The starting design is a 74-residue helical minibinder that lies against an Rv3235 family protein from Rothia nasimurium.

The target sequence, possibly a single domain of that protein: MKTTFPEHDDRRFFAMDIDSYARALARGASSPRVSGVEHVVPVIDEEEAAVEQLGIRIGTASLEILMGWRPVHHLSAWVSPGCFRAFEKQVAVVRKVVAERHRKFPPVRSQLRPQPLKPVRIIVQRVSSVAFEMSLLVSDGLMTRAVALRAEKVRKSWRITSLQVA

The starting binder: MTEEELEELIIAILVALALFMRAESTPPERVDPEFRAQRRRLRELIQNFPTGDYEEMRASIREILEYLLRILES

Here is the predicted structure of the unmutated complex.
């Protein structure tokens, strides 16, 4: 999947120190240094870049699955077994609720069409040699949705081990 | 709301959400009524974004972060 993230000159795509930002915001800092995360010419963390793309792809796909636009098995190769089972249960509940609502209030044809989901922003933080935490904000043009993800390295590959849709 | 204020709220929401996921993965506090209430407040802020009042949203997120930092450090 190619992300259609807008090219905002890569601000907010770099690593973020979530803990430092959280403490600054909690203390009431009027504006944590957003532009103070400077573009020093750094050594590129290729694992972070790969995990960021995985997070965008899987986070967006999870929302598409919840909306009924994508089959749930599309995630099976990319998430841990426990994460997959938990998400599969959530999908079943959501689809049952949607189906019941549609029987009571049949949707018009335009409401059944898939709508493009646009990733708005992602923050990524490495939390260990084998783990990243991420938060993704996505828009469907009407509402904003957010997804938290954790990626862990298993053998030689990265998998999503926690996926929480807000 | 200004673009700068909007960006600040976006980052703050994403930071709070990441800490909620960490808290749910680490401590066995899933039945804590305060935890559920704070998570519900964050969800409401996300659902009402970006039409909410900047100062009210900022204050709510600050309270959520203060709570999360407290439980994650304990």
């Amino acid at each position: 999947m190619k992300t259609t993230f807008p090219e905002h000159d890569d601000r907010r795509f770099f690593a973020m120190d979530i803990d430092s930002y959280a403490r600054a915001l909690a203390r009431g800092a009027s504006s944590p240094r957003v532009s103070g995360v400077e573009h020093v010419v750094p050594v590129i963390d290729e694992e972070e870049a790969a995990v960021e793309q995985l997070g965008i792809r899987i986070g967006t796909a999870s929302l598409e699955i919840l909306m009924g636009w994508r089959p749930v098995h599309h995630l099976s190769a990319w998430v841990s077994p426990g994460c997959f089972r938990a998400f599969e249960k959530q999908v079943a509940v959501v689809r049952k609720v949607v189906a019941e609502r549609h029987r009571k209030f049949p949707p018009v044809r335009s409401q059944l069409r898939p709508q493009p989901l646009k990733p708005v922003r992602i923050i990524v933080q490495r939390v260990s040699s084998v783990a990243f935490e991420m938060s993704l904000l996505v828009s469907d043009g009407l509402m904003t949705r957010a997804v938290a993800l954790r990626a862990e390295k298993v053998r030689k590959s990265w998998r999503i081990t926690s996926l929480q849709v807000a | 709301m200004t673009e700068e204020e909007l960006e600040e709220l976006i980052i703050a929401i994403l930071v709070a959400l990441a800490l909620f996921m960490r808290a749910e993965s680490t401590p066995p506090e899933r039945v804590d009524p305060e935890f559920r209430a704070q998570r519900r407040r964050l969800r409401e802020l996300i659902q009402n974004f970006p039409t909410g009042d900047y100062e009210e949203m900022r204050a709510s997120i600050r309270e959520i972060l203060e709570y999360l930092l407290r439980i994650l450090e304990s």

All structures here are predicted, and every verdict on binding is computed from them rather than measured.

The binder's first helix supplies most of the interface. Its Ile10, Leu14, Leu17 and Met21 lie across the target's strands, while its Val15, Ala18 and Leu19 meet a target helix. Binder Glu7 forms salt bridges with target Arg12 and Arg121, and binder Arg22 with target Asp19 and Glu133. The binder's third helix adds Ile46 against the strands, and its fourth follows the target helix to the loop beyond. Each round alters the working design, the best one so far.

The first swap, A18E, makes the modelled interaction much weaker. Alanine touches target Ile18 and makes a backbone hydrogen bond to target Ser135. Glutamate keeps both contacts but brings its negative charge close to target Glu133, so repulsion is the likely cause.

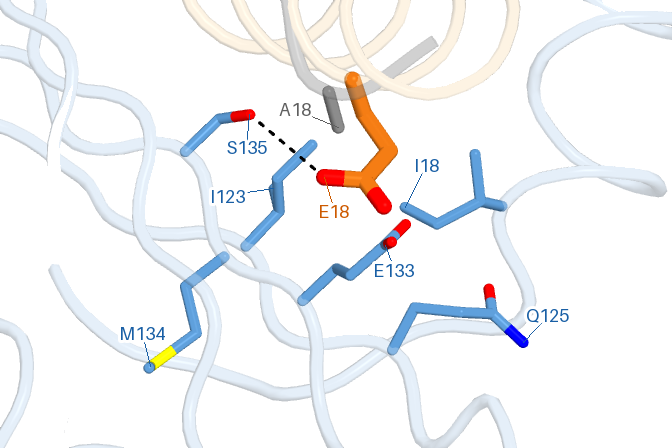
A18E beside target Ile18, Glu133 and Ser135, with the old side chain gray, the new one orange and target residues blue. Dashes in these pictures mark polar contacts in a single prediction; some don't hold up in repeat predictions, and the text doesn't count them.

With E7L, the design is far less likely to bind, by the model. Leucine cannot replace the salt bridges to target Arg12 and Arg121, and the binder no longer finds a reliable placement. Charge pairing may help anchor this end of the helix.

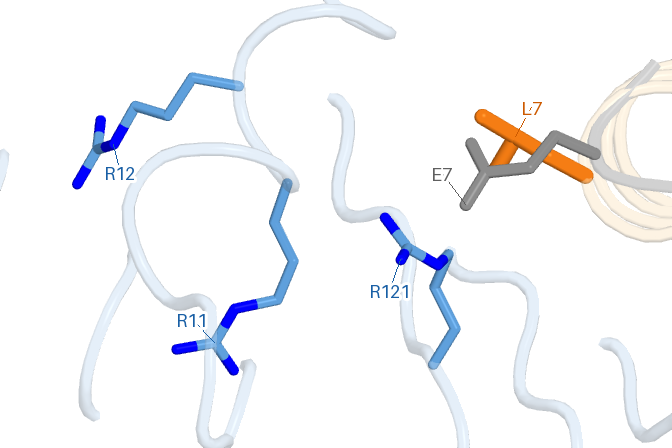
E7L with target Arg11, Arg12 and Arg121.

The L14Q variant is predicted to bind more weakly. Leucine nestles among target Arg121, Ile123, Ser135, Leu136 and Leu137. Glutamine retains most of these neighbors and adds hydrogen bonds to the target backbone, but these apparently do not repay the cost of burying a polar amide.

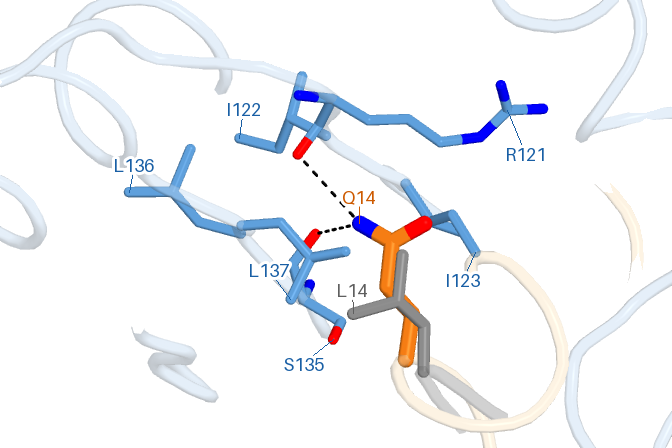
L14Q among target Arg121, Ile123, Ser135 and Leu137.

L17V strengthens the modelled interaction and enters the working design. Like leucine, valine touches target Ala146, Ala148 and Ala166, but it trades target Val147 for Ser135. Elsewhere, binder Ile46 reaches target Thr144, and binder Glu24 loses its hydrogen bond to target Gln164. The shorter side chain may sit more comfortably on this patch of small residues.

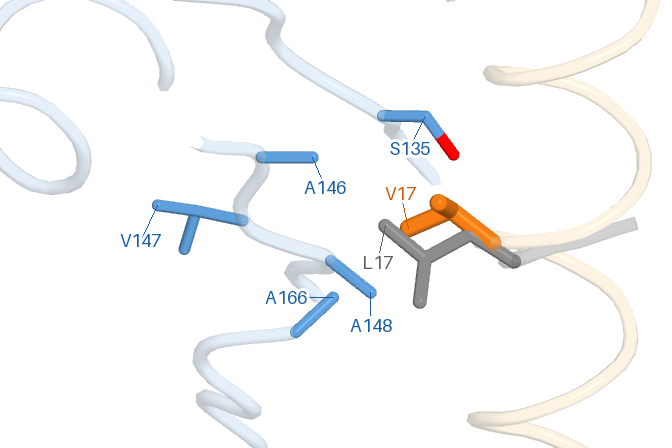
L17V against target Ser135, Ala146, Ala148 and Ala166.

Next, V15R leaves the design much less likely to bind, by the model. Valine rests against target Tyr21 and Ala22, whereas the arginine variant has no dependable arrangement on the target. A long, charged side chain probably fits poorly in this close nonpolar contact.

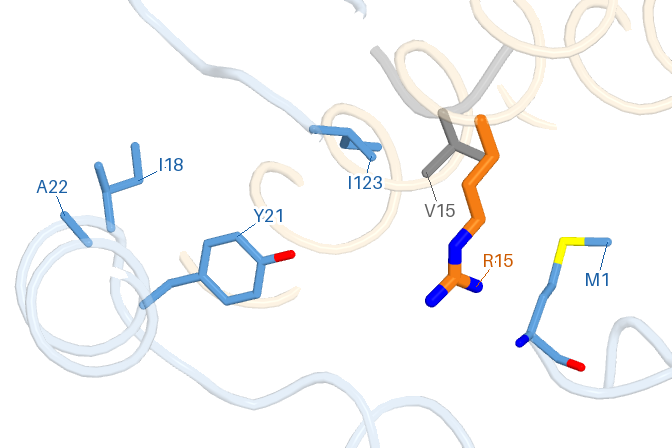
V15R near target Ile18, Tyr21 and Ala22.

E7L, now tried alongside binder Val17, again makes predicted binding far less likely. In this background the glutamate pairs only with target Arg121, yet replacing it still leaves the complex uncertain. That points to Arg121 as an important partner.

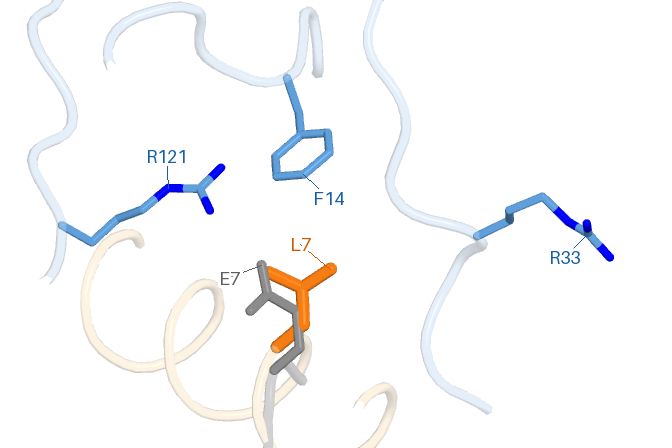
E7L with target Phe14, Arg33 and Arg121.

With M21F, the binder is predicted to bind more tightly, and the swap joins L17V in the working design. The ring keeps methionine's contacts with target Ala148, Leu149, Arg150 and Gln164 and exchanges target Glu133 for Ser162. Binder Leu14 also gains target Ile122. A flat, rigid side chain plausibly covers this strand surface better than a flexible one.

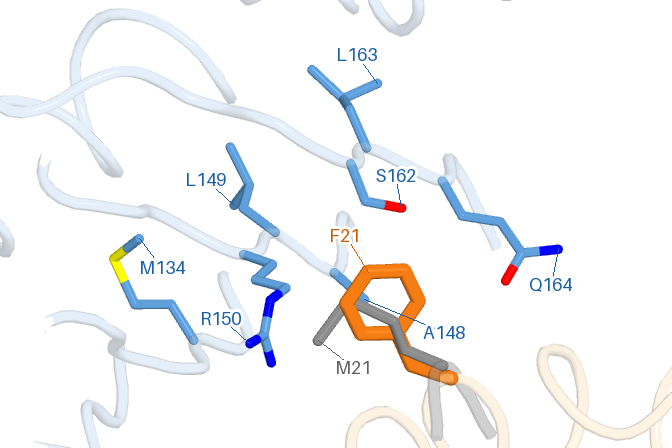
M21F over target Ala148, Arg150, Ser162 and Gln164.

The modelled interaction gets much weaker with L65E. Leucine leans on target Leu25. Glutamate still touches that residue and forms hydrogen bonds to target Tyr21 and Ser31, but the binder shifts, and its Leu14, Val15 and Phe21 each lose some packing. The new polar contacts seem to come at the expense of the central fit.

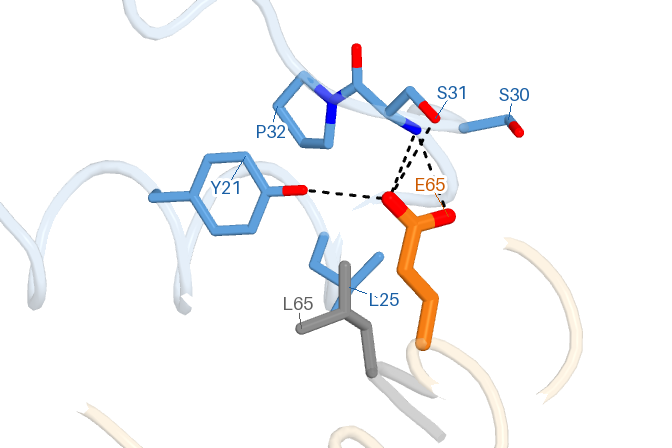
L65E near target Tyr21, Leu25 and Ser31, with the old binder laid onto the new pose.

L14A also greatly weakens predicted binding. Alanine keeps the backbone hydrogen bond to target Ser135, but of leucine's broad pocket its side chain reaches only target Ile123 and Leu137. Binder Ile46, Gln47 and Phe49 lose contacts too. Together with the glutamine round, this suggests that the site needs both bulk and nonpolar character.

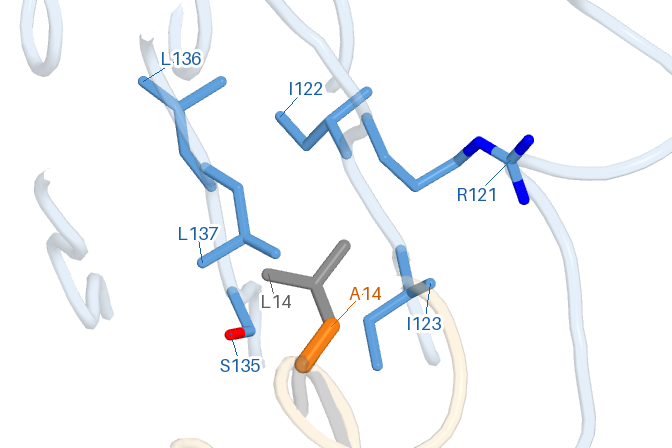
L14A among target Arg121, Ile123, Ser135 and Leu137.

A18L leaves the modelled interaction about the same and is not kept. Leucine still meets target Ile18 and adds target Glu133 and Met134, but the backbone hydrogen bond to target Ser135 disappears, as does some packing by binder Val17 and Leu19. Gains and losses may cancel, which implies that glutamate's trouble here is charge more than size.

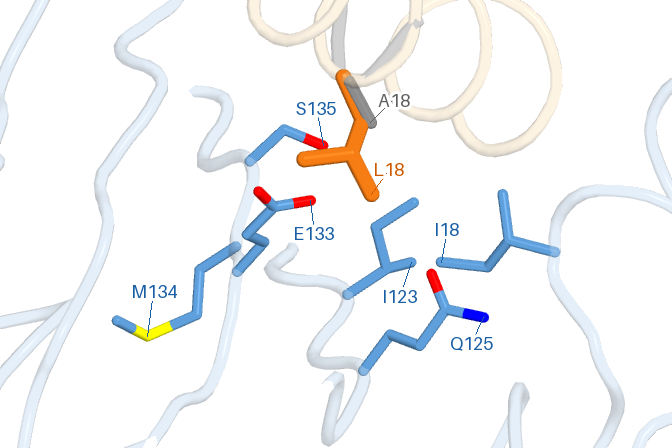
A18L beside target Ile18, Glu133 and Met134.

V15R returns on the current working design, and the model again finds binding far less likely. Valine's fit against target Tyr21 and Ala22 gives way to an unresolved placement. Having phenylalanine at binder position 21 evidently does not compensate.

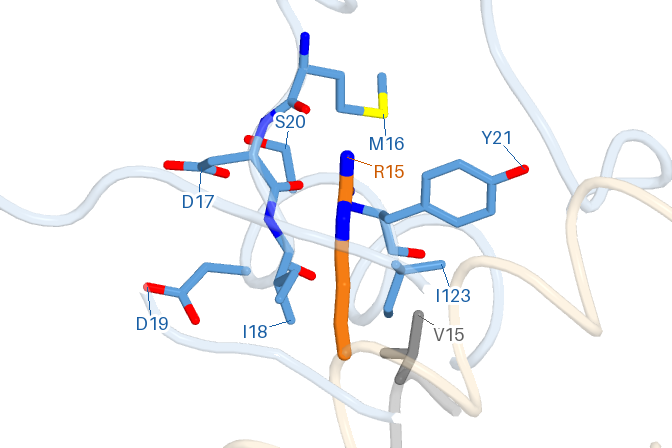
V15R near target Ile18, Tyr21 and Ile123, with the variant laid onto the earlier design's pose.

The I11D variant is predicted to bind more weakly. Isoleucine lies against target Tyr21 and Arg121. Aspartate makes a salt bridge with that arginine and hydrogen bonds to target Tyr21 and Ser31, while binder Leu14 and Phe49 lose contacts. Stripping water from the carboxylate may cost more than these bonds return.

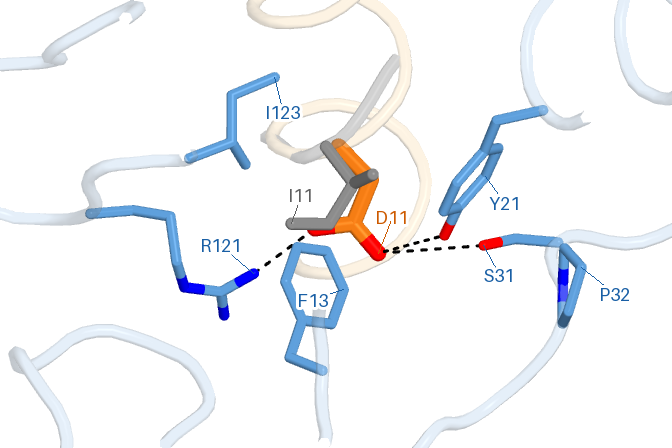
I11D with target Tyr21, Ser31 and Arg121.

L65F weakens the modelled interaction. Phenylalanine keeps target Leu25 and reaches target Ala22, but binder Val15 loses its own contact with that alanine, and binder Arg58 loses a hydrogen bond to target Gly28. The larger ring may crowd the meeting of the helices.

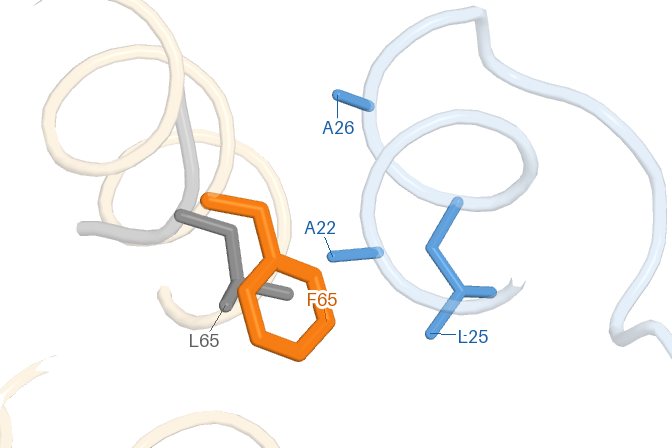
L65F against target Ala22, Leu25 and Ala26.

Predicted binding is essentially unchanged by R62Y, so arginine stays. Arginine touches target Ala26 and bonds to its backbone, whereas tyrosine rests on target Leu25. Other hydrogen bonds are lost, but new contacts appear, including a salt bridge from binder Glu4 to target Arg33. The exchange seems roughly even.

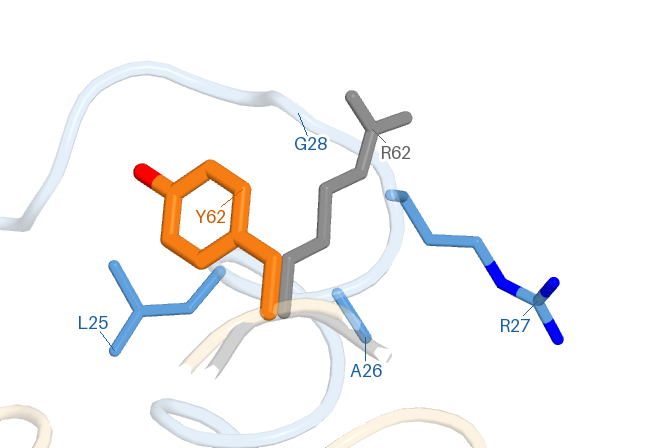
R62Y beside target Leu25, Ala26 and Gly28.

With E24Q, the modelled interaction gets much weaker. Glutamate forms a hydrogen bond to target Gln164, while glutamine finds no lasting partner, and binder Val17, Leu19 and Phe21 each shed a contact. This does not fully explain so large an effect, since L17V loses the same bond and still helps.

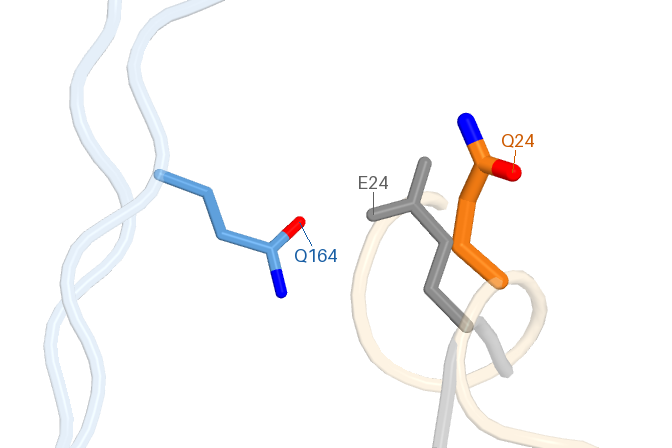
E24Q with target Gln164.

R58P makes the design far less likely to bind, by the model. Arginine bonds to the backbone of target Gly28 and Ala29, and with proline no trustworthy complex emerges. Proline cannot donate those hydrogen bonds and may also distort the binder's fourth helix, effects that this round cannot separate.

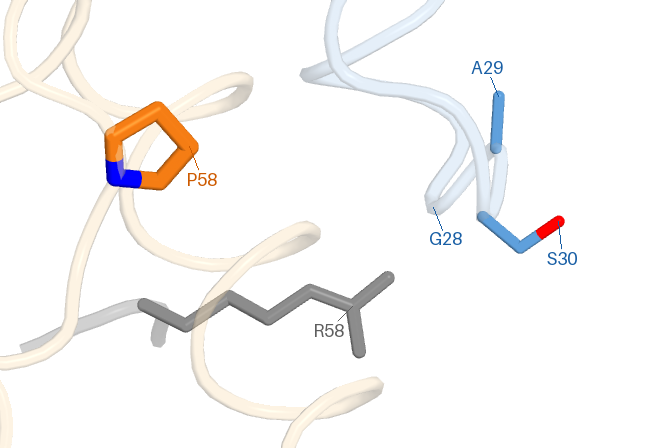
R58P near target Gly28, Ala29 and Ser30, with the variant laid onto the earlier design's pose.

After L69Q, the binder is predicted to bind much more weakly. Leucine lies against target Ala22 and Arg23, but glutamine holds no consistent contact. The binder moves, and its Phe21 and Ile46 lose contacts on the strands, suggesting that this leucine helps seat the whole interface.

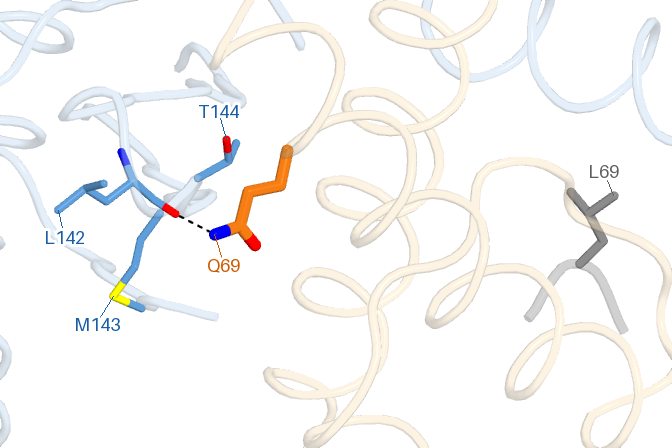
L69Q with target Leu142, Met143 and Thr144, the old binder laid onto the new pose.

L65H sharply lowers the modelled likelihood of binding. Leucine's contact with target Leu25 is replaced by no well-defined arrangement at all. Histidine is both polar and ring-shaped, and with glutamate and phenylalanine also disfavored, the site appears to prefer a medium-sized aliphatic side chain.

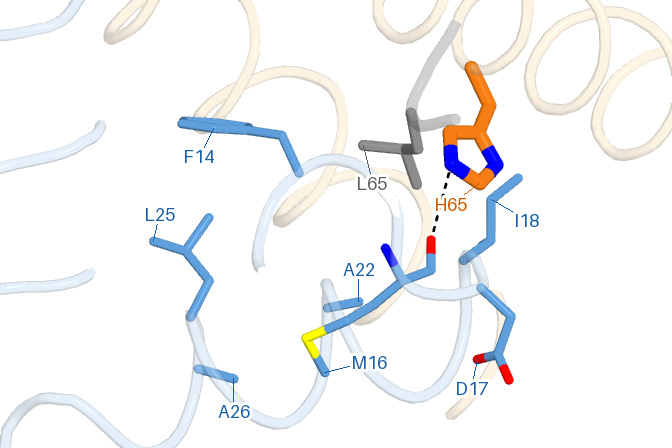
L65H near target Ala22, Leu25 and Ala26.

The best design overall is L17V+M21F, which has a confidently modelled interface and is predicted to bind much more tightly than the start.

Its sequence: MTEEELEELIIAILVAVALFFRAESTPPERVDPEFRAQRRRLRELIQNFPTGDYEEMRASIREILEYLLRILES

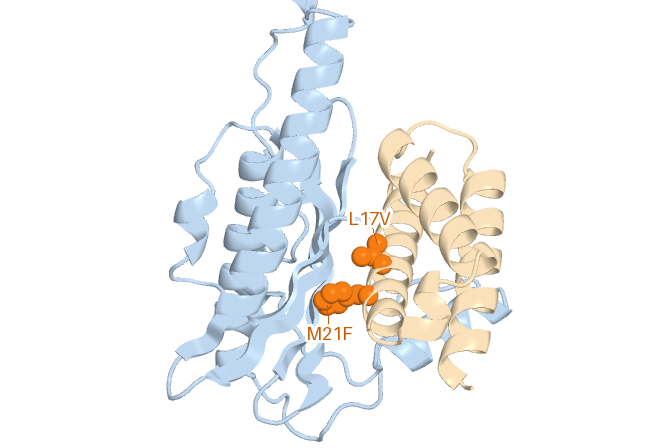
The final complex, with the target pale blue, the binder pale orange and the L17V+M21F side chains as orange spheres.

Against this target, the predictions favor a nonpolar helix face matched in size to the strands beneath it. Binder Leu14 fills the pocket around target Ile123 and Leu137, a compact valine at binder position 17 covers target Ala146 and Ala148, and an aromatic ring at position 21 spreads toward target Arg150 and Ser162. On the target helix, they favor aliphatic side chains: binder Ile11 and Val15 by target Tyr21, and binder Leu65 and Leu69 by target Leu25 and Ala22.

Around this core, they favor keeping binder Glu7 for target Arg121, binder Glu24 for target Gln164, and binder Arg58 for the target's loop backbone. Binder Arg22 retains its salt bridges, though no swap tests it. Binder position 18 tolerates leucine, and position 62 tyrosine. The changes to avoid, by the model, are a negative charge beside target Glu133, arginine at binder position 15, proline at 58, a ring at 65, a small residue at 14, and polar replacements at the nonpolar contacts, even when they bring new hydrogen bonds.